# Designing a nanobody against a TlpA family disulfide reductase

The target is a TlpA family protein disulfide reductase from Sphingobacteriaceae. The site covers its C-terminal helix, the strand before it and a stretch near the N-terminus, with hydrophobic side chains set among charged ones.

Target sequence: MKKYLLIVALAISSLVATAQTEPRASTLTKIGDSAPDFTFNIDKDKTASLKDYRSKIVLLNFWATWCPPCREEFPHVQKQIWEKFKNNPKFALFAFAREEGWDKVLPFKESNKYTFAMLPDEGRKIFKLFATQDIPRNIVLDENGKILYQSVGYSDKEFAELVTLLESKLSAK

Starting nanobody: QVQLVESGGALVQPGGSLRLSCAASGFISNVILPRWYRQAPGKEREWVAGMVVAVSKTSYEDSVKGRFTISRDDARNTVYLQMNSLKPEDTAVYYCNVIASAEYWGQGTQVTVSS

Co-folded model of the target and the binder:
């Protein structure tokens, strides 16, 4: 019993650690590939297509109203990204709420006074093209719609890296 | 297919130093973000240090700032992590990550800081 329990415990611990340390397993897209195209509701009565945003640096964000690290991230998205680049014609930002409609998205946006595009993704129609689970996610597309950067989760220092990357692509040079 | 290989992980006493290296097996063009991550037993993998190549800006997790230095040797296609004043809480597997035209990960190198 002691010998077999020790072997089983070690094996179980290894499998659990491996599974928890591989967040890439939930990511369907690869840096360097063209992003999947999609249409989306940019307003309740208006649709847009991702392909219409070629020639721009595009930040795609995936979130949900119940997601604590997403909520921690958003004041920084507003202040360090959106306020900085909202008038830059080479930048677009779309934050898609995984599995949530306008009835969840709009009250959240209004009560927090966020001014970037926070949009529904009911049924995971858009999210499922990029990932199977885990939010928040940030994906940066270059001017040709290729994935330049992607991340899962939130940390202050990794977020600062994203901000610096966007600055380097969007500064007036 | 290009692979990243970390080296320099070792057992070291507290207060010691190590230099980790991350070499690519082939050419990687348009390097944007060289980074180091680490994973301690029972914890999630965490970002430790990064560099935005375009503006030569380095950044560090608060617990390693002032002790660790990320650097890059373009001629050798190598990323380094100089680790000084090592502490037991620095014990982890350290992973190299490079964002370029694609994303590359190493397999990791073990660093153990034990008295």
């Amino acid at each position: 019993m002691k010998k077999y329990l020790l072997i089983v415990a070690l094996a179980i611990s290894s499998l659990v650690a491996t599974a928890q340390t591989e967040p890439r397993a939930s990511t369907l897209t690869k840096i360097g590939d063209s992003a999947p195209d999609f249409t989306f509701n940019i307003d309740k009565d208006k649709t847009a297509s991702l392909k219409d945003y070629r020639s721009k640096i595009v930040l795609l964000n995936f979130w949900a109203t119940w997601c604590p690290p997403c909520r921690e991230e958003f004041p920084h998205v507003q202040k360090q990204i959106w306020e900085k680049f909202k008038n830059n014609p080479k930048f677009a930002l779309f934050a898609f709420a995984r599995e949530e409609g306008w009835d969840k998205v709009l009250p959240f946006k209004e009560s927090n006074k966020y001014t970037f595009a926070m949009l529904p993704d009911e049924g995971r129609k858009i999210f499922k093209l990029f990932a199977t689970q885990d939010i928040p996610r940030n994906i940066v597309l270059d001017e040709n719609g290729k994935i330049l950067y992607q991340s899962v989760g939130y940390s202050d220092k990794e977020f600062a890296e994203l901000v610096t990357l966007l600055e380097s692509k969007l500064s007036a040079k | 297919q290009v692979q990243l290989v970390e080296s320099g992980g070792a057992l070291v006493q507290p207060g010691g130093s190590l230099r980790l290296s991350c070499a690519a097996s082939g050419f990687i063009s348009n390097v944007i973000l060289p980074r180091w991550y680490r994973q301690a037993p029972g914890k999630e993998r965490e970002w430790v240090a990064g560099m935005v190549v375009a503006v030569s800006k380095t950044s560090y997790e608060d617990s390693v700032k002032g002790r660790f230095t990320i650097s890059r040797d373009d001629a050798r296609n190598t990323v380094y992590l100089q680790m000084n004043s090592l502490k037991p809480e620095d014990t982890a597997v350290y992973y190299c990550n490079v964002i370029a035209s694609a994303e590359y990960w190493g397999q990791g190198t073990q660093v153990t800081v034990s008295s």

Numbering is sequential along each chain, not Kabat or IMGT. Nothing here is measured in a lab: all structures and outcomes are computational predictions.

At the start, the binder's Ile32, Leu33 and Ile99 rest on the target's Leu148, Tyr149 and Ile31, respectively. The binder's Arg35 forms salt bridges with the target's Glu158 and Glu161, and its Glu103 with the target's Arg24. Each design applies its swaps to the best design so far and is compared with it.

## Lysine 57 to glutamate, serine 101 to tyrosine

This design is predicted to bind worse. In CDR2, Lys57 lies against the target's Thr164, which the shorter glutamate only grazes. In CDR3, tyrosine gets no more from the target's Ile31 and Gly32 than serine does. The binder's Ile32 also loses its packing on Leu148. Either swap could be responsible.

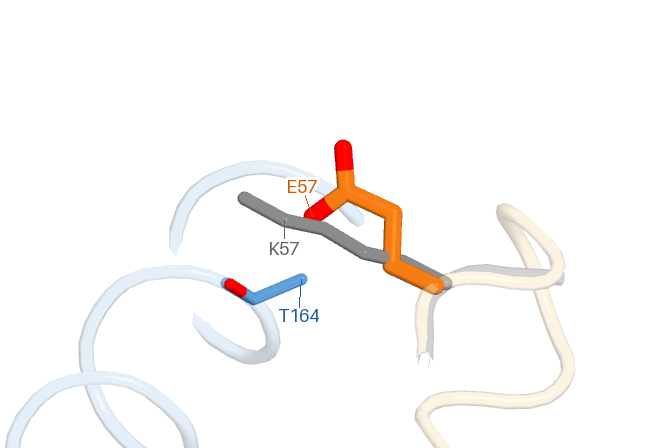
Lysine 57 to glutamate near Thr164, with the old side chain gray, the new one orange and target residues blue. Only one of the repeated predictions is pictured each time, with dashes for its possible hydrogen bonds; the text counts only contacts that most of the models share.

## Arginine 35 to lysine, valine 55 to leucine

Predicted binding is worse. In CDR1, Arg35 reaches both target glutamates, while lysine, lacking arginine's broad charged group, keeps only Glu161. In CDR2, Leu55 gains contact with the target's Glu167 and Ser168. The pose shifts, bringing the binder's Tyr95 onto the target's Thr18.

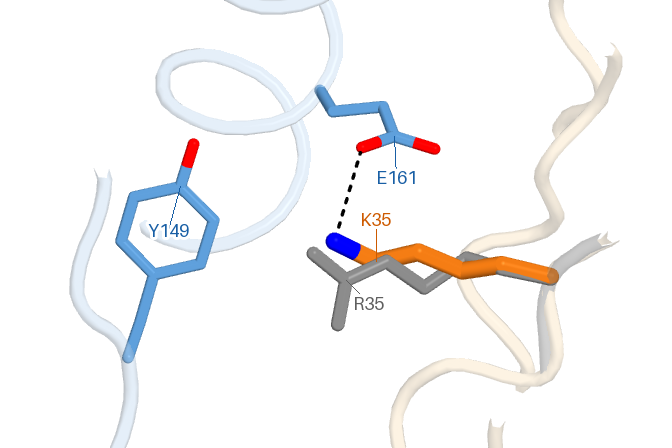
Arginine 35 to lysine near Tyr149 and Glu161, with the old binder overlaid on the new pose.

## Leucine 33 to tyrosine, serine 101 to asparagine

The pair is predicted to bind far worse, with no reliable placement on the target. Leu33 in CDR1 normally nestles against the target's Tyr149 and Glu161, where tyrosine may be too bulky. The swap at the peripheral position 101 could also contribute.

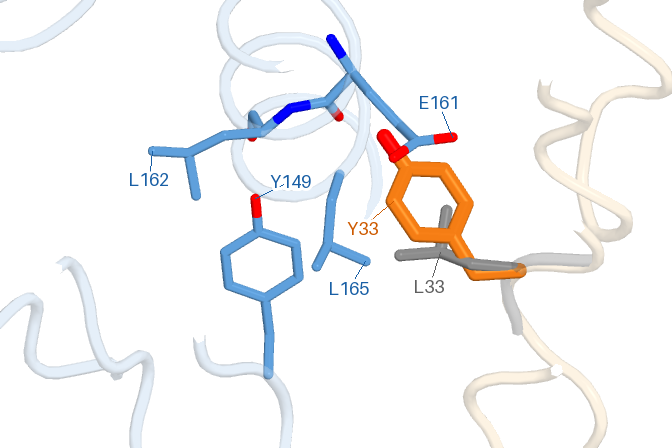
Leucine 33 to tyrosine near Tyr149, Glu161, Leu162 and Leu165, overlaid on the earlier pose.

## Leucine 33 to valine, glutamate 103 to aspartate

These swaps are predicted to bind far worse and leave the pose uncertain. Both shorten a contacting side chain. Valine may fall short of the target's Tyr149, and aspartate in CDR3 may miss Arg24 and Ile31.

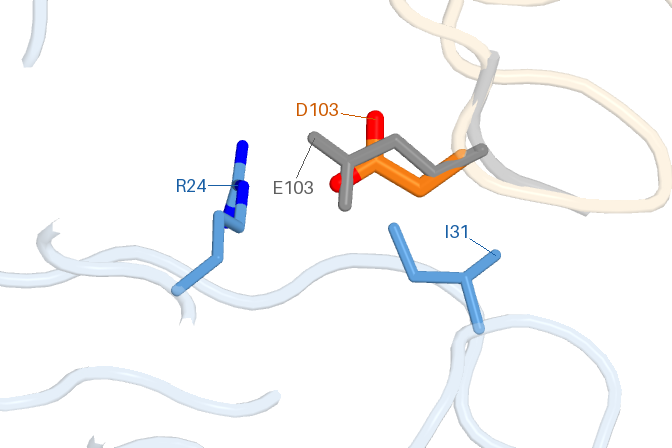
Glutamate 103 to aspartate near Arg24 and Ile31, overlaid on the earlier pose.

## Valine 55 to leucine

Alone, this swap is predicted to bind worse. Valine skims the target's Thr164 and Ser168, while leucine settles against Ser168. The closer contact doesn't explain the decline.

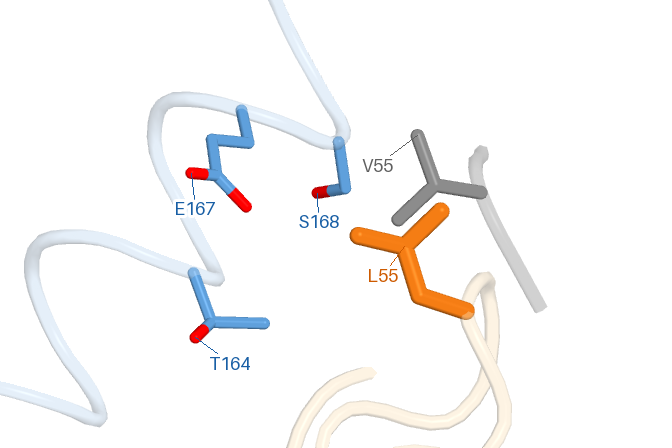
Valine 55 to leucine near Thr164, Glu167 and Ser168.

## Arginine 35 to lysine, isoleucine 99 to histidine

Binding is predicted to be far worse, and no dependable complex emerges. Lysine may again miss a target glutamate, while histidine puts a polar ring where CDR3 meets the target's hydrophobic Ile31. Their effects can't be separated.

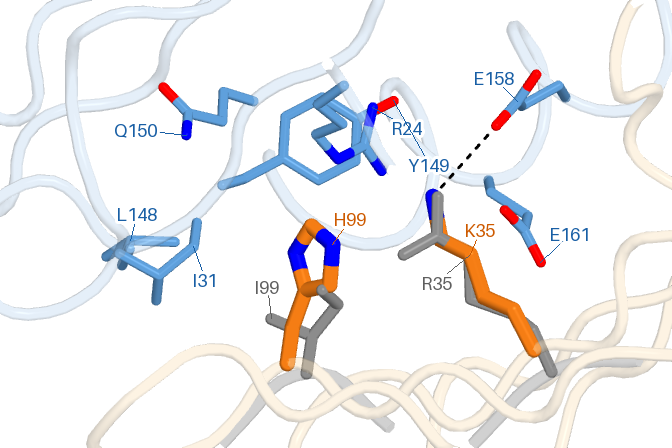
Arginine 35 to lysine and isoleucine 99 to histidine, with target residues including Ile31, Glu158 and Glu161.

## Isoleucine 99 to phenylalanine

This design is predicted to bind about the same. The ring keeps the target's Ile31 and adds Tyr149, but the binder's Leu33 loses Glu161, so the changes may cancel. Ile99 stays.

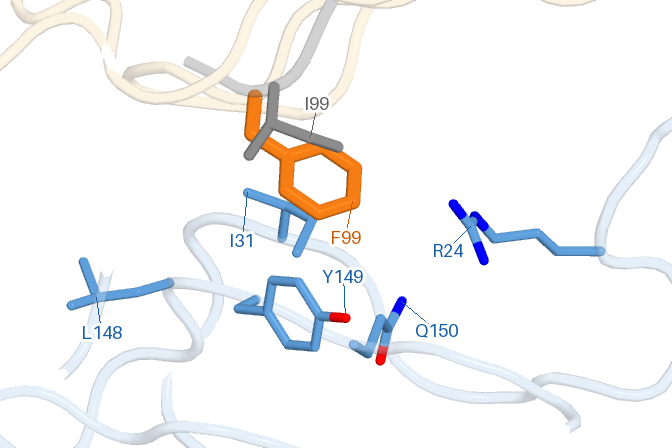
Isoleucine 99 to phenylalanine near Arg24, Ile31, Leu148, Tyr149 and Gln150.

## Glutamate 103 to tryptophan

The swap is predicted to bind far worse, without a trustworthy pose. Glutamate pairs with the target's Arg24 and lies along Ile31. Tryptophan removes the charge and adds much bulk, and either could hurt.

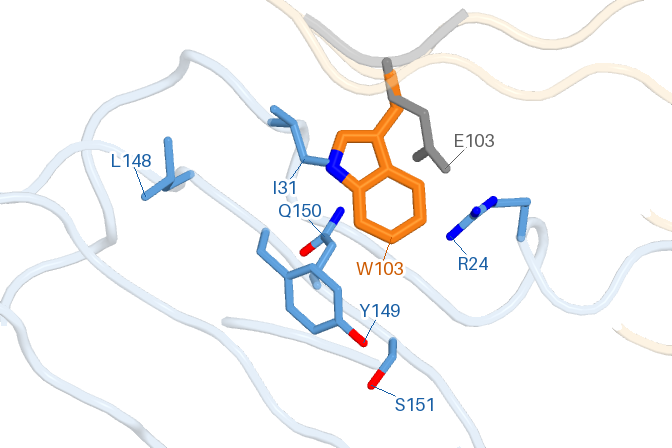
Glutamate 103 to tryptophan near Arg24, Ile31 and Tyr149, overlaid on the earlier pose.

## Arginine 35 to histidine, valine 52 to aspartate

Here the prediction is far worse binding and an unresolved placement. Histidine is short and mostly neutral, a poor substitute for arginine between two target glutamates. In CDR2, aspartate replaces valine's packing on the target's Thr164 with a charge facing an already acidic helix. Both are plausible causes.

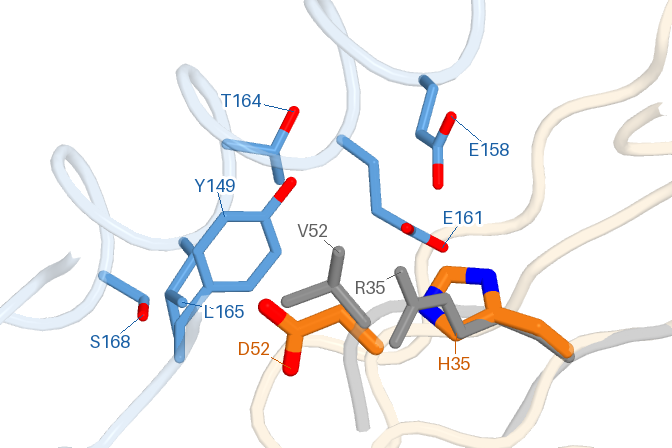
Arginine 35 to histidine and valine 52 to aspartate near Glu158, Glu161 and Thr164, overlaid on the earlier pose.

## Glutamate 103 to phenylalanine

This design is predicted to bind far worse and finds no convincing pose. A smaller ring does no better than tryptophan, suggesting that hydrophobic surface near the target's Ile31 can't replace glutamate's charge or flexible shape. The starting nanobody remains the best design so far.

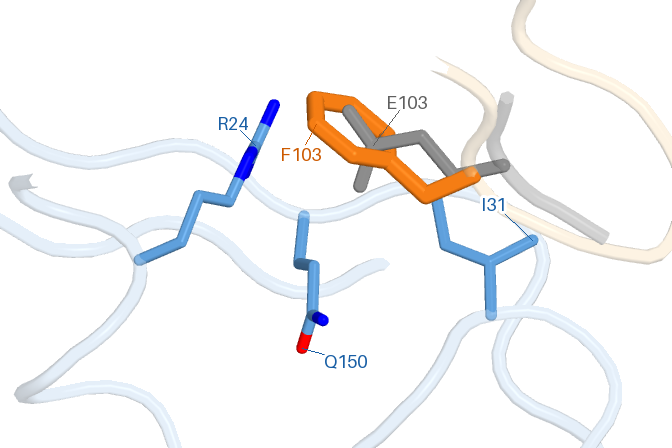
Glutamate 103 to phenylalanine near Arg24, Ile31 and Gln150, overlaid on the earlier pose.

## Serine 59 to glycine

The swap is predicted to bind better, making this the best design so far. Ser59 in CDR2 only brushes the target's Lys157, and glycine makes no lasting contact. The binder's Ile32 also loosens from Leu148. The contacts don't explain the gain, though extra backbone freedom might.

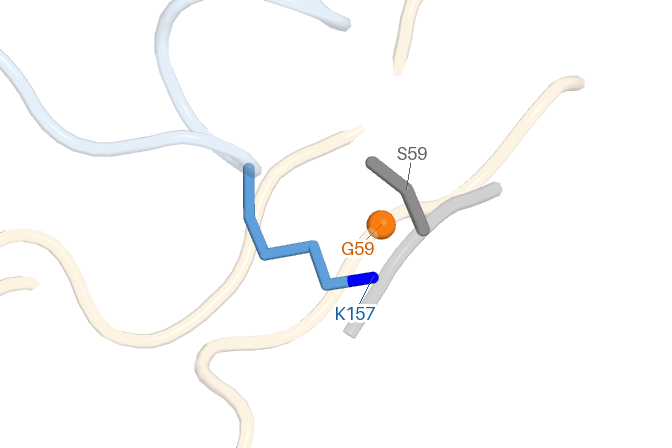
Serine 59 to glycine near Lys157.

## Valine 55 to leucine, serine 101 to aspartate

Together these are predicted to bind better, and both are carried forward with Gly59. Leu55 now lies across the target's Thr164, Glu167 and Ser168. Asp101, like serine, just skims Ile31 and Gly32. Since leucine alone fares worse in the starting nanobody, any benefit from it probably depends on Gly59 or Asp101.

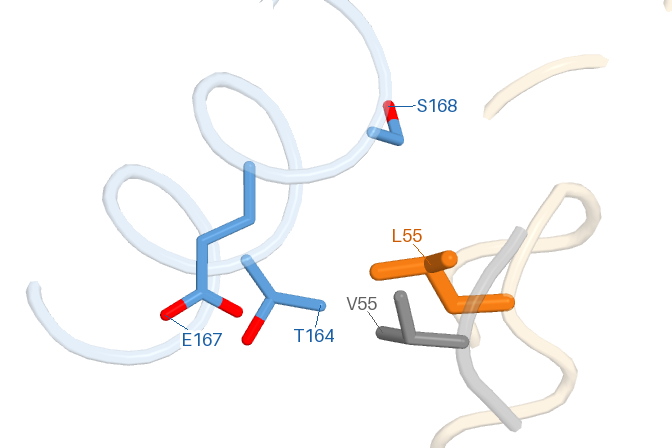
Valine 55 to leucine beside Thr164, Glu167 and Ser168.

## Phenylalanine 27 to leucine, glutamate 103 to valine

Predicted binding is far worse, with no credible pose. Phe27 has no regular target contact but may support CDR1. In the best design so far, Glu103 touches the target's Ile31 without bridging to Arg24, so that salt bridge is unlikely to be its whole role. Short, branched valine may fit poorly, though neither swap is tested alone.

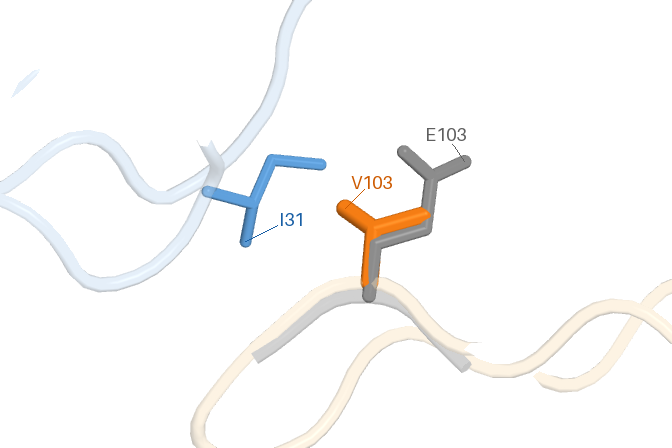
Glutamate 103 to valine near Ile31, overlaid on the earlier pose.

## Arginine 35 to asparagine, leucine 55 to glutamine

This pair is predicted to bind far worse and can't be placed reliably. Neutral asparagine can't keep Arg35's remaining salt bridge, to the target's Glu161. Glutamine also makes the side chain covering Thr164, Glu167 and Ser168 polar. Either loss could matter.

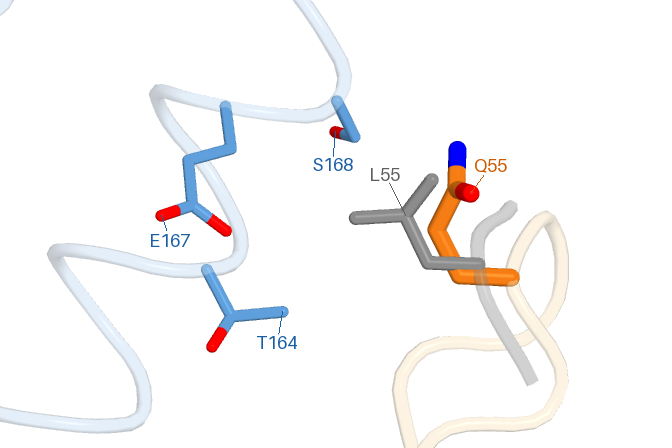
Leucine 55 to glutamine near Thr164, Glu167 and Ser168, overlaid on the earlier pose.

## Aspartate 101 to asparagine

The design is predicted to bind worse. Both residues only graze the target's Ile31 and Gly32, yet the pose shifts. Because they are similar in size, the negative charge probably helps, although no direct partner explains how. Asp101 stays.

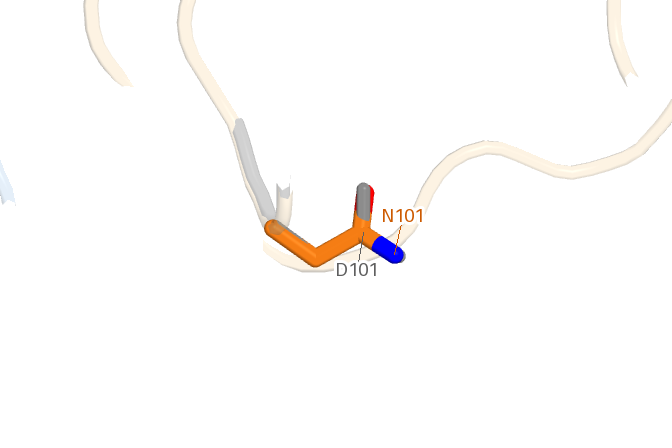
Aspartate 101 to asparagine, with the old binder overlaid on the new pose and no target residue close enough to draw.

## Isoleucine 32 to leucine, alanine 102 to arginine

These swaps are predicted to bind better, and both are kept. In CDR1, Ile32 has only slight contact with the target's Leu148 and Leu165, whereas leucine, branching farther from the backbone, sits against Leu148. In CDR3, Ala102 hardly reaches the target's Ile31, while arginine extends to a salt bridge with Asp33. Either or both could supply the gain.

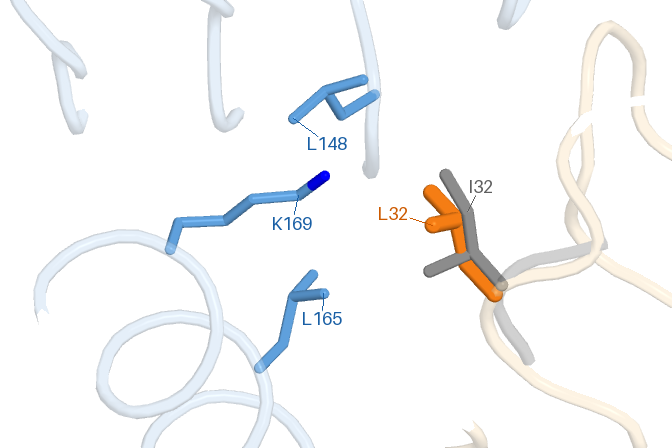
Isoleucine 32 to leucine near Leu148, Leu165 and Lys169.

## Leucine 32 to valine, leucine 33 to valine

The result is far worse predicted binding and no well-defined complex. These leucines cover the target's Leu148, Tyr149 and Glu161, and shortening both probably leaves gaps over the strand. Neither swap is kept.

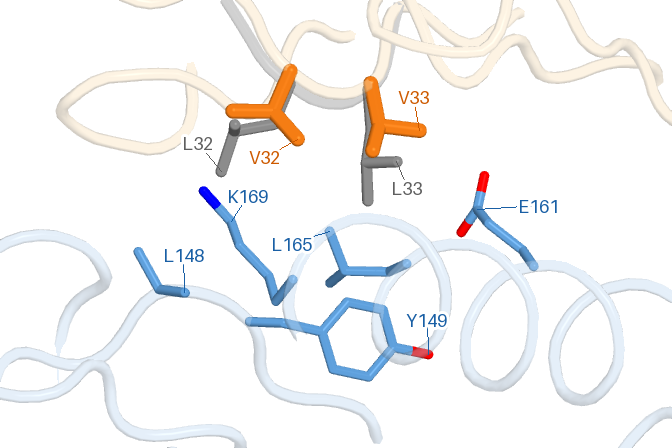
Leucines 32 and 33 to valine near Leu148, Tyr149 and Glu161, overlaid on the earlier pose.

## What the target wants from a binder

The best design overall carries Leu32, Leu55, Gly59, Asp101 and Arg102. It is predicted to bind far better than the start, with a confidently modelled interface.

Final nanobody: QVQLVESGGALVQPGGSLRLSCAASGFISNVLLPRWYRQAPGKEREWVAGMVVALSKTGYEDSVKGRFTISRDDARNTVYLQMNSLKPEDTAVYYCNVIADREYWGQGTQVTVSS

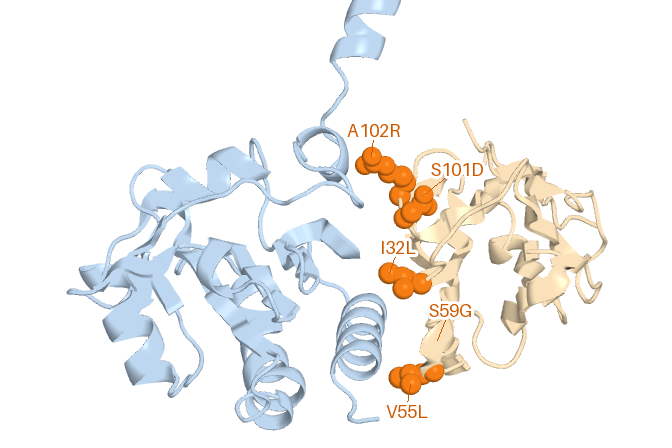
The final complex, with the target pale blue, the binder pale orange and the changed side chains as orange spheres.

The predictions favor hydrophobic binder residues over the strand and neighboring loop: Leu32 on the target's Leu148, Leu33 on Tyr149, and isoleucine or phenylalanine at 99 on Ile31.

Along the helix, they favor the binder's Arg35 opposite the target's Glu161, with Val52 and Lys57 on Thr164. Leu55 covers Glu167 and Ser168, but appears in improved designs only alongside Gly59 and Asp101. The binder's framework adds contacts that no swap tests: Tyr37 hydrogen-bonds to the target's Glu158, Trp47 rests on Lys157 and Glu158, and Asp62 pairs with Lys157.

In CDR3, the predictions favor Asp101, Arg102 facing the target's Asp33, and Glu103 against Ile31. They argue most clearly against aromatic residues at 103 and against shortening both CDR1 leucines. Replacing Arg35 or Leu33 also looks risky, although those swaps are only ever tried with a second change.